# Mutating a nanobody against an antibiotic biosynthesis monooxygenase

The target was an antibiotic biosynthesis monooxygenase from Glycomycetaceae, or possibly one domain of it: MLVVYRFAVSEGEADTFSRDAEGALGALASCDGYLRGGLGRAVDDFSDGDDTAWMLWTEWNGVGSYRRALSNFQVKMATPLLSRALPEASGFEVLAECEPGAEPVRTDSDRTADPDEARREAAR

The starting binder was a nanobody: QVQLVETGGGLVQPGGSLRLSCAASGFTFSSSWMGWARQVPGKGLEWVSYISTDGDTYYQDSVKGRFTISRDNAKSTVYLQMNSLKPEDTAVYYCATDRFDEALFRLTLSWGQGTQVTVSS

Predicted complex (target, then binder):
């Protein structure tokens, strides 16, 4: 499961945005099922106006882990930043992966049932 | 449509108390985290308190022990009891909620119009 947040950030906001985005990344990284992530800024400034494109990306072992992370309190505190993301789809299932110099490997669909849903149903 | 309507603001002396209320509609209240944020004049927006769907509460350090968040799911209402108010608590207070947006696959925020709280001698 890959989640991508994209932002348009002005030069005057860049330092504050970068600090807040690192905080958001750290909060997400503290959650179970987080695999890796990063914060990037566009190397080419094809952004309209004075804004530069920024990206916060995270990878999860499944959709369920990502959705559960959204209930973590530190992640909730990062929501004002994360909600600034451009109105574009953020969630992607990973269909194939490839290590350096290797053949691509197909992965399972992340659209399968959330394991925690089965546990919640059992608890009823 | 998500609607959040804050009430209960006003002018109060230092050491006084106010109770803010937020009437919510347009979403499943009992399945949503609810919170309060404040806008101090000349400063940014800062969170104050959150309450989870299970009733767990969280507070900014500067208000711990003085403020209490609570919810009434039957009335779709969240409350902020503010005691021992200080001049630095003067702000516009906003009720807030987040929800998972299935199209964007992330949380989005909603908040109300705000209610003014002024703590002054």
């Amino acid at each position: 499961m890959l989640v991508v947040y994209r932002f348009a950030v002005s030069e005057g906001e860049a330092d504050t945005f970068s600090r807040d985005a690192e905080g958001a990344l750290g909060a997400l990284a503290s959650c179970d099922g987080y695999l890796r992530g990063g914060l990037g800024r566009a190397v080419d400034d094809f952004s309209d106006g004075d804004d530069t494109a920024w990206m916060l990306w995270t990878e999860w072992n499944g959709v369920g882990s990502y959705r559960r992370a959204l209930s973590n309190f530190q992640v909730k505190m990062a929501t004002p930043l994360l909600s600034r993301a451009l109105p574009e789809a953020s969630g992607f299932e990973v269909l194939a992966e490839c290590e350096p110099g290797a053949e691509p490997v197909r992965t399972d669909s992340d659209r399968t049932a959330d394991p925690d849903e089965a546990r919640r149903e059992a608890a009823r | 449509q998500v609607q959040l309507v804050e009430t209960g603001g006003g002018l109060v002396q230092p050491g006084g108390s106010l109770r803010l209320s937020c009437a919510a509609s347009g979403f499943t209240f009992s399945s949503s985290w609810m919170g309060w944020a404040r806008q101090v004049p000349g400063k940014g927006l800062e969170w104050v308190s959150y309450i989870s769907t299970d009733g767990d509460t969280y507070y900014q350090d500067s208000v711990k022990g003085r403020f209490t968040i609570s919810r009434d799911n039957a009335k779709s209402t969240v409350y902020l009891q503010m005691n021992s108010l200080k001049p630095e608590d003067t702000a516009v207070y906003y009720c807030a909620t987040d929800r998972f947006d299935e199209a964007l696959f992330r949380l989005t925020l909603s908040w109300g119009q705000g209610t003014q709280v002024t703590v002054s001698s």

The site on the target included a helical region from Val63 to Ser83, the adjoining loop from Ala85 to Gly91, and the strand residues Met1 and Tyr5. Numbering runs sequentially along each chain, without an antibody scheme.

All structures and outcomes here are model predictions, and experiments might show something different. Each mutant was made from the current lead, initially the starting nanobody, and compared with it.

## Glu102Ile

Glu102Ile, in the binder's CDR3 loop, left predicted affinity about the same. Glu102 had formed a salt bridge with target Arg67, whereas isoleucine found no steady partner. Binder Trp33 also lost its contact with target Phe73. The salt bridge apparently contributed little, as often happens when water competes for charged groups. The starting design remained the current lead.

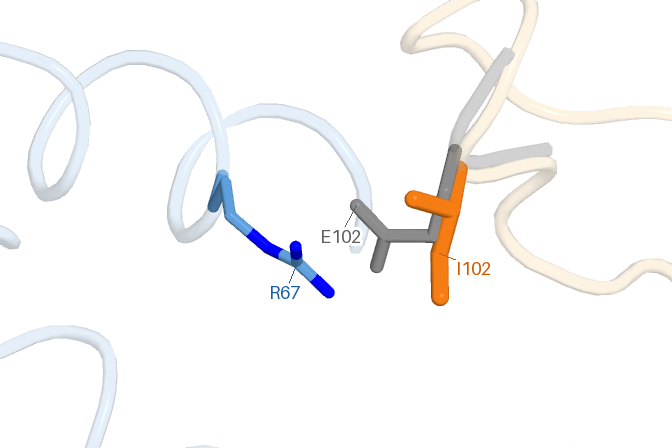
Glu102Ile beside target Arg67, with the old side chain in gray, the new one in orange and the target in blue. Here and below, any dashes link polar atoms that lie close in one sampled model; the description keeps to bonds found in a majority of the models.

## Leu104Thr and Arg106Pro

The CDR3 pair Leu104Thr and Arg106Pro ranked far worse and was dropped. Binder Leu104 had rested against target Pro87 and Glu88, with a backbone-to-backbone hydrogen bond to Ser90. Binder Arg106 had touched target Tyr5 and Ala85 and hydrogen-bonded to Ser90 and the backbone of Ala85, Leu86 and Glu88.

The mutant could not be placed reliably on the target. Proline cannot donate those bonds and constrains the backbone, but the smaller, more polar threonine may have shared the blame.

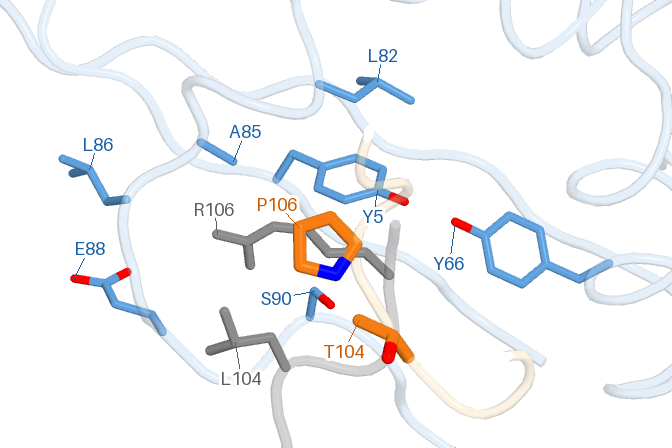
Arg106Pro and Leu104Thr, with target residues including Tyr5, Ala85, Leu86, Glu88 and Ser90.

## Asp98Tyr

With Asp98Tyr in CDR3, the modelled interaction got much weaker. Aspartate had lain against target Lys76 and formed a salt bridge with it, while the tyrosine mutant had no dependable binding geometry. The lost charge or a poor fit of the hydroxyl-bearing ring may have been responsible in this background. Asp98 stayed in the current lead.

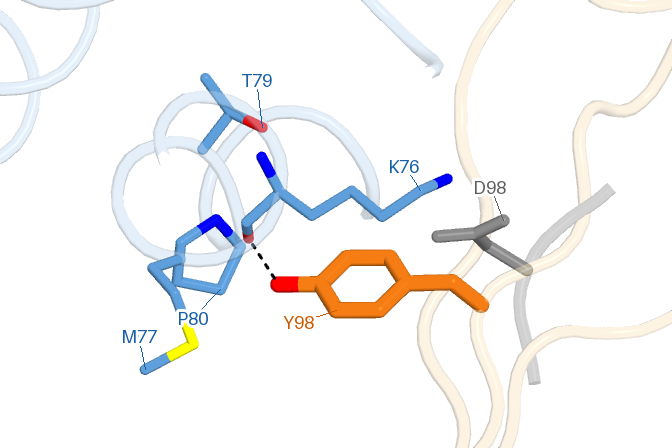
Asp98Tyr near target Lys76, Met77, Thr79 and Pro80.

## Tyr58Leu, Phe100His and Leu107Met

A mutant combining Tyr58Leu in CDR2 with Phe100His and Leu107Met in CDR3 was far inferior by the score and was set aside. Binder Tyr58 had leaned on target Phe73, binder Phe100 on target Arg67 and Leu70, and binder Leu107 on that same Leu70. No trustworthy arrangement emerged for the mutant. Losing a ring beside Phe73 and bringing a polar histidine toward Leu70 could both have disturbed nonpolar packing, but the three effects could not be separated.

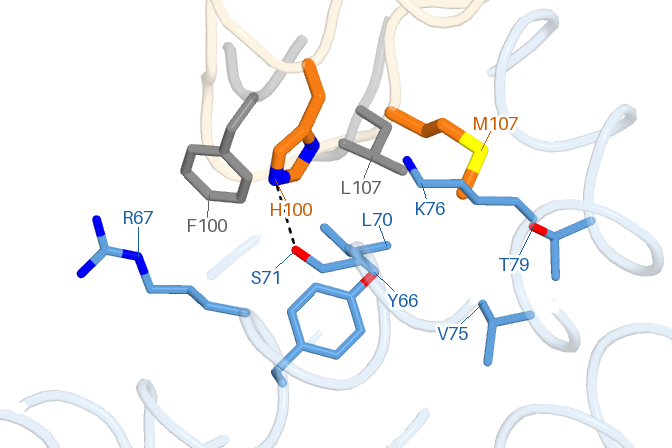
Leu107Met and Phe100His, with target residues including Tyr66, Arg67, Leu70 and Lys76.

## Tyr50Phe, Asp98Phe and Phe105Tyr

Together, Tyr50Phe in CDR2 and Asp98Phe and Phe105Tyr in CDR3 were predicted to boost binding. Binder position 50 shifted from target Phe73 and Lys76 to Met77. The new Phe98 gave up the salt bridge but lay against target Lys76, Met77 and Thr79. Binder Tyr105 kept the old ring's contacts with target Met1, Val63, Tyr66 and Gly91, along with a backbone hydrogen bond to Tyr66, and also reached Arg67. Elsewhere, binder Leu109 lost touch with target Ser83.

A negative charge at binder position 98 was therefore dispensable in this combination, perhaps replaced by nonpolar packing. The contrast with Asp98Tyr could reflect either the absent hydroxyl or the accompanying substitutions. All three were carried forward, though none could be credited alone.

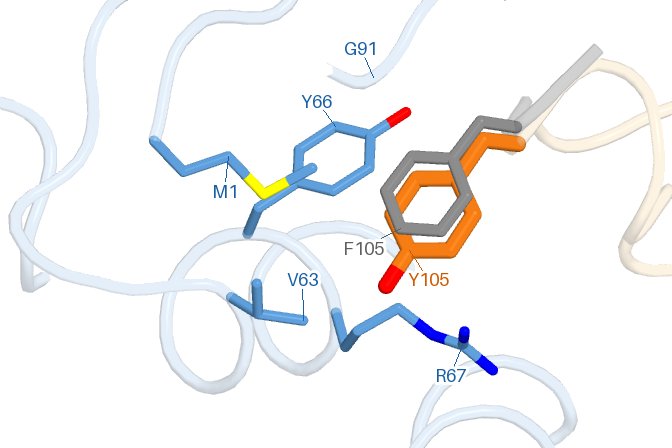
Phe105Tyr among target Met1, Val63, Tyr66, Arg67 and Gly91.

## Phe50Leu and Thr108Glu

Phe50Leu in CDR2 and Thr108Glu in CDR3 gave a higher predicted affinity, and both joined the current lead. Leucine kept the contact with target Met77 and added Phe73, a nonpolar pair well suited to a branched hydrocarbon side chain. Binder position 108 stayed peripheral, grazing target Thr79 before and Ser83 afterward.

Binder framework residue Trp47 left target Phe73, met Pro80 and gained a hydrogen bond to the backbone of Met77. Target Ser90 traded a hydrogen bond with binder Arg106 for one with the backbone of binder Tyr105, and binder Phe98 lost target Met77. The gain may have come from this broader resettling, with each substitution's share unknown.

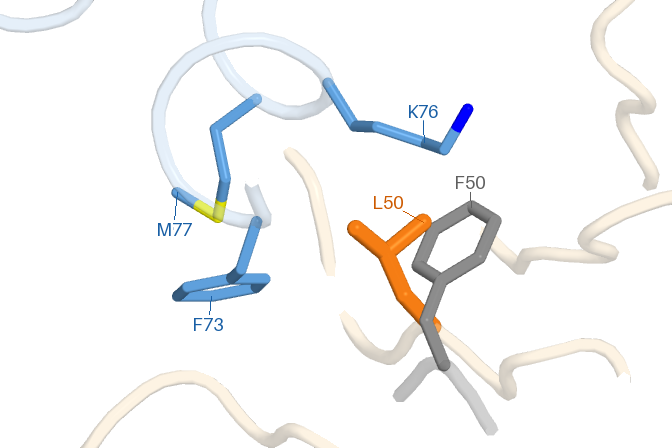
Phe50Leu beside target Phe73, Lys76 and Met77.

## Arg106Lys

Arg106Lys in CDR3 was predicted to diminish binding greatly, so arginine stayed. Lysine still touched target Tyr5 and hydrogen-bonded to the backbone of Ala85, but it lost the packing against Ala85 and the bonds to the backbone of Leu86 and Glu88. Positive charge alone seemed insufficient. Arginine's flat guanidinium group can reach several backbone carbonyls at once, a spread that lysine's single amino group probably could not match.

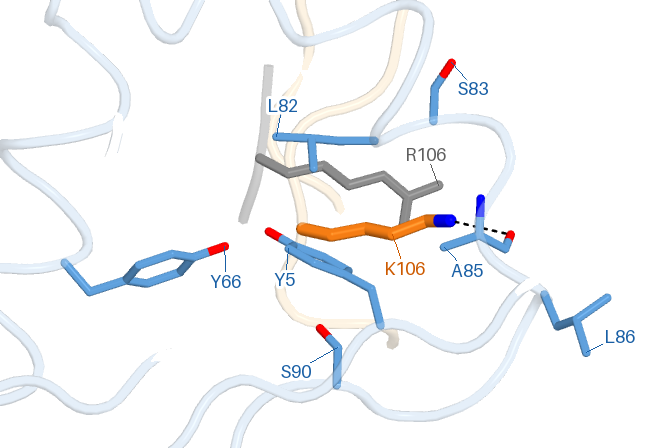
Arg106Lys, with target residues including Tyr5, Ala85, Leu86 and Ser90.

## Phe100Tyr, Arg106Ile and Leu109Phe

Phe100Tyr, Arg106Ile and Leu109Phe, all in CDR3, ranked far worse together and were discarded. In the current lead, binder Phe100 covered target Arg67 and Leu70, and binder Leu109 sat against target Thr79 and Pro80. The mutant's placement was too uncertain to read new contacts. Isoleucine cannot supply arginine's side-chain hydrogen bonds to the target loop, making it a likely cause given the lysine result, though the two enlarged side chains may also have mattered.

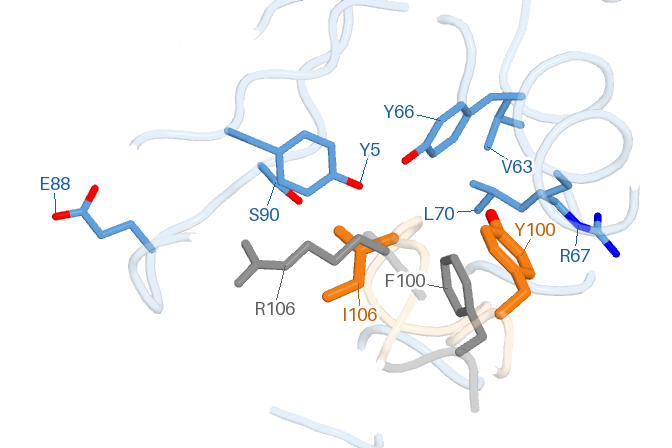
Arg106Ile and Phe100Tyr, with target residues including Tyr5, Arg67, Leu70, Glu88 and Ser90.

## Tyr105Gly

After Tyr105Gly in CDR3, predicted affinity was much lower. Tyrosine had nestled among target Met1, Val63, Tyr66, Arg67 and Gly91, with its backbone hydrogen-bonded to Tyr66 and Ser90. With glycine, the binder had no well-defined position on the target. Removing the ring probably emptied that space and may have loosened the loop as well. Tyr105 was retained.

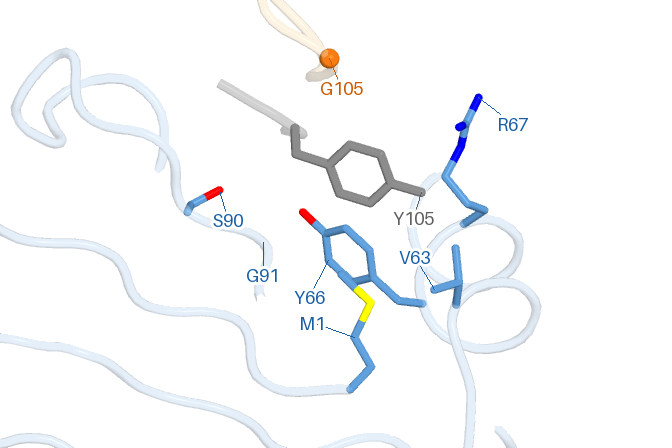
Tyr105Gly laid onto the current lead's pose, among target Met1, Val63, Tyr66, Arg67, Ser90 and Gly91.

## Leu109Gly

Leu109Gly, toward the end of CDR3, made the modelled interaction far weaker and was not kept. Leucine had covered target Thr79 and Pro80, and the mutant yielded no credible complex. Glycine has no side chain to bury against that stretch of helix, and its flexibility could also have unsettled the shape of CDR3.

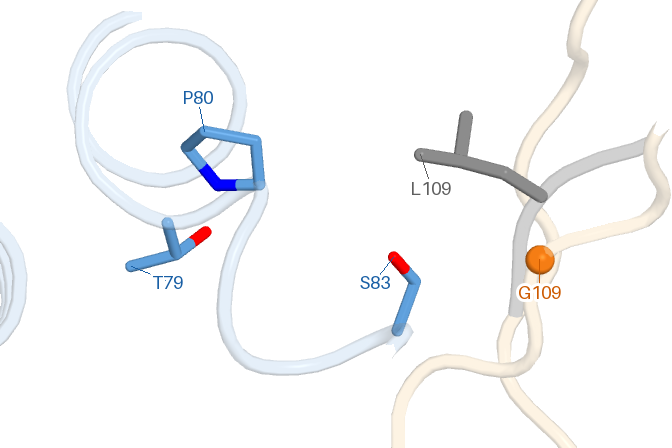
Leu109Gly next to target Thr79, Pro80 and Ser83.

## Trp33Leu

The CDR1 substitution Trp33Leu was markedly inferior by the score. Tryptophan had spanned target Phe73 and Lys76, whereas the leucine mutant could not be positioned with confidence. A broad indole ring can meet both an aromatic neighbor and the hydrocarbon stem of a lysine, and leucine was presumably too small to do the same. The current lead kept Trp33.

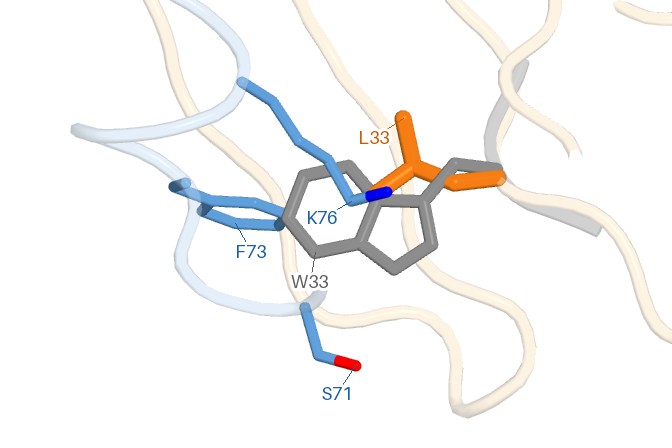
Trp33Leu near target Ser71, Phe73 and Lys76.

## Ala103Gly

Ala103Gly in CDR3 ranked about level with the current lead and was not adopted. Both alanine and glycine only brushed target Ala89. Nearby, binder Arg106 gained packing and a hydrogen bond with target Ser90, while binder Tyr105 lost its backbone bond to that residue. The alanine methyl group appeared to matter little at this edge of the interface.

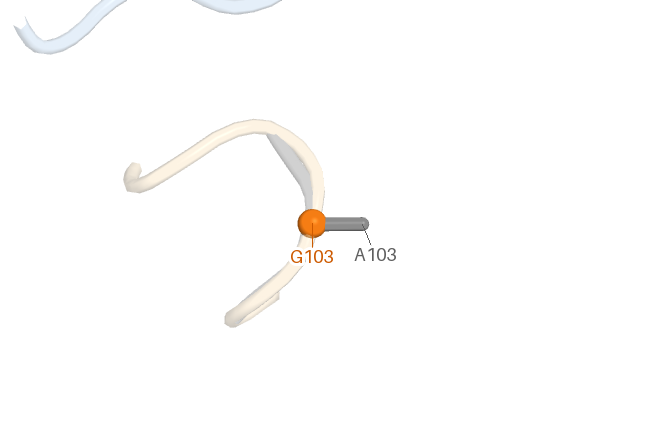
Ala103Gly, with no target residue close enough to be drawn.

## Leu50Asn, Tyr105His and Leu109Phe

Leu50Asn in CDR2, with Tyr105His and Leu109Phe in CDR3, was predicted to diminish binding sharply, leaving the current lead unchanged. Binder Leu50 had touched target Phe73 and Met77, binder Tyr105 had filled the space by target Val63 and Tyr66, and binder Leu109 had met target Thr79 and Pro80.

No reliable complex was obtained. Polar asparagine and the smaller histidine may have suited those surfaces poorly. Leu109Phe had now appeared in two much worse mutants, but never alone, so its own effect remained unknown.

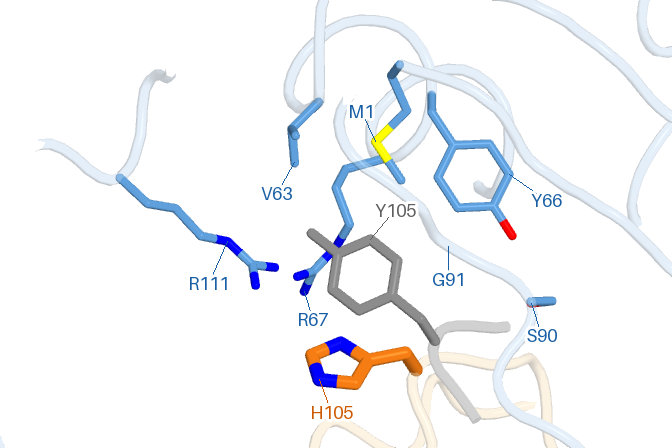
Tyr105His overlaid on the current lead's pose, with target residues including Met1, Val63, Tyr66, Arg67 and Gly91.

## Tyr59Leu

With Tyr59Leu in CDR2, the modelled interaction got stronger, and this mutant became the current lead. Neither tyrosine nor leucine made steady contact with the target, so direct contacts did not explain the gain. Elsewhere, binder Trp33 reached target Ser71, binder Tyr58 reached target Met77, and binder Leu107 reached target Lys76. The substitution may have acted indirectly, by adjusting how the binding loops sat.

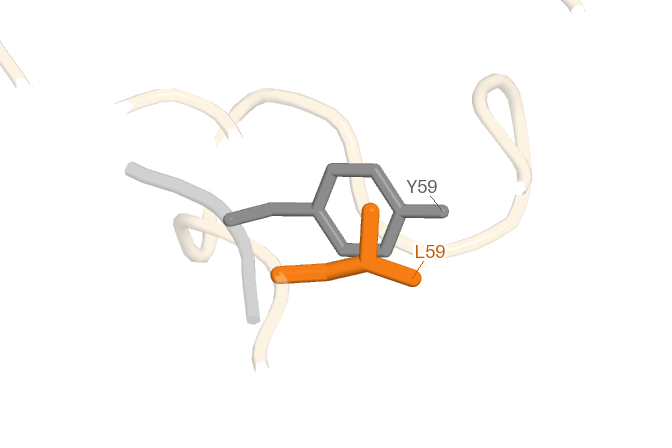
Tyr59Leu, with no target residue near enough to appear.

## Tyr58Trp, Phe100Lys and Tyr105Arg

Combining Tyr58Trp in CDR2 with Phe100Lys and Tyr105Arg in CDR3 gave a far lower predicted affinity, and the mutant was dropped. Binder Tyr58 had lain against target Phe73 and Met77, while the contacts of binder Phe100 and Tyr105 both included target Arg67. The new contacts could not be established. Replacing two rings with positive charges near that arginine plausibly cost packing and added repulsion, although the bulkier tryptophan could have contributed.

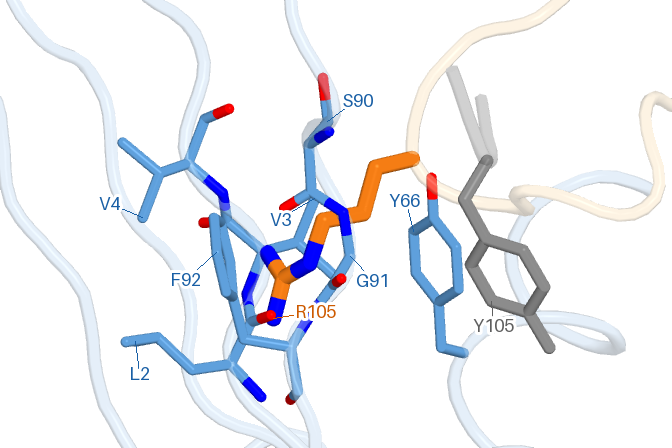
Tyr105Arg laid onto the current lead's pose, with target residues including Val3, Tyr66, Ser90, Gly91 and Phe92.

## The final design

The best design carried Tyr50Leu, Tyr59Leu, Asp98Phe, Phe105Tyr and Thr108Glu relative to the start. It ranked far better than the starting nanobody, and its interface was predicted with confidence.

Its sequence was: QVQLVETGGGLVQPGGSLRLSCAASGFTFSSSWMGWARQVPGKGLEWVSLISTDGDTYLQDSVKGRFTISRDNAKSTVYLQMNSLKPEDTAVYYCATFRFDEALYRLELSWGQGTQVTVSS

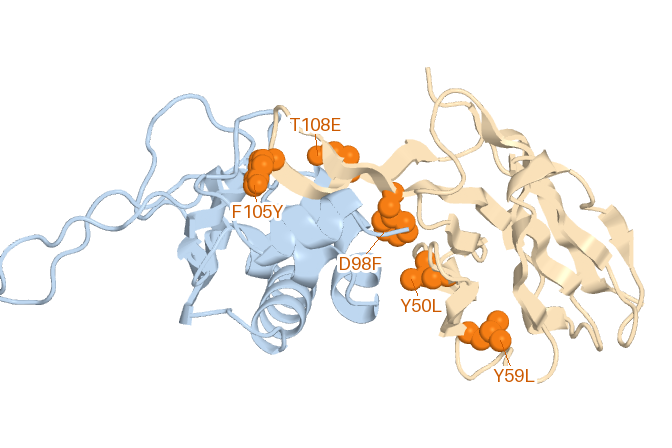
The whole final complex, with the target in pale blue, the binder in pale orange and the side chains that differ from the start as orange spheres.

## What this target wants from a binder

The predictions favored a CDR3 anchored by Arg106, which hydrogen-bonded to the backbone of target Ala85, Leu86 and Glu88, and by tyrosine or phenylalanine at position 105, among target Met1, Val63, Tyr66 and Gly91. Beside them, binder Leu104 paired its backbone with that of target Ser90.

Along the target's helical region, they favored aromatic and nonpolar side chains. Single substitutions supported binder Trp33 against target Phe73 and Lys76, and binder Leu109 against target Thr79 and Pro80. Binder Trp47, Leu50, Tyr58, Phe98, Phe100 and Leu107 completed that surface, though their individual contributions were not isolated. Neither starting salt bridge appeared essential, and leucine was preferred to tyrosine at binder position 59 without steadily touching the target.

The predictions argued against replacing binder Arg106, even with lysine, against shrinking Trp33 to leucine or Tyr105 and Leu109 to glycine, and against Asp98Tyr on its own. Combinations that put polar or charged side chains in place of nonpolar packing at binder positions 50, 100 and 105 were also disfavored.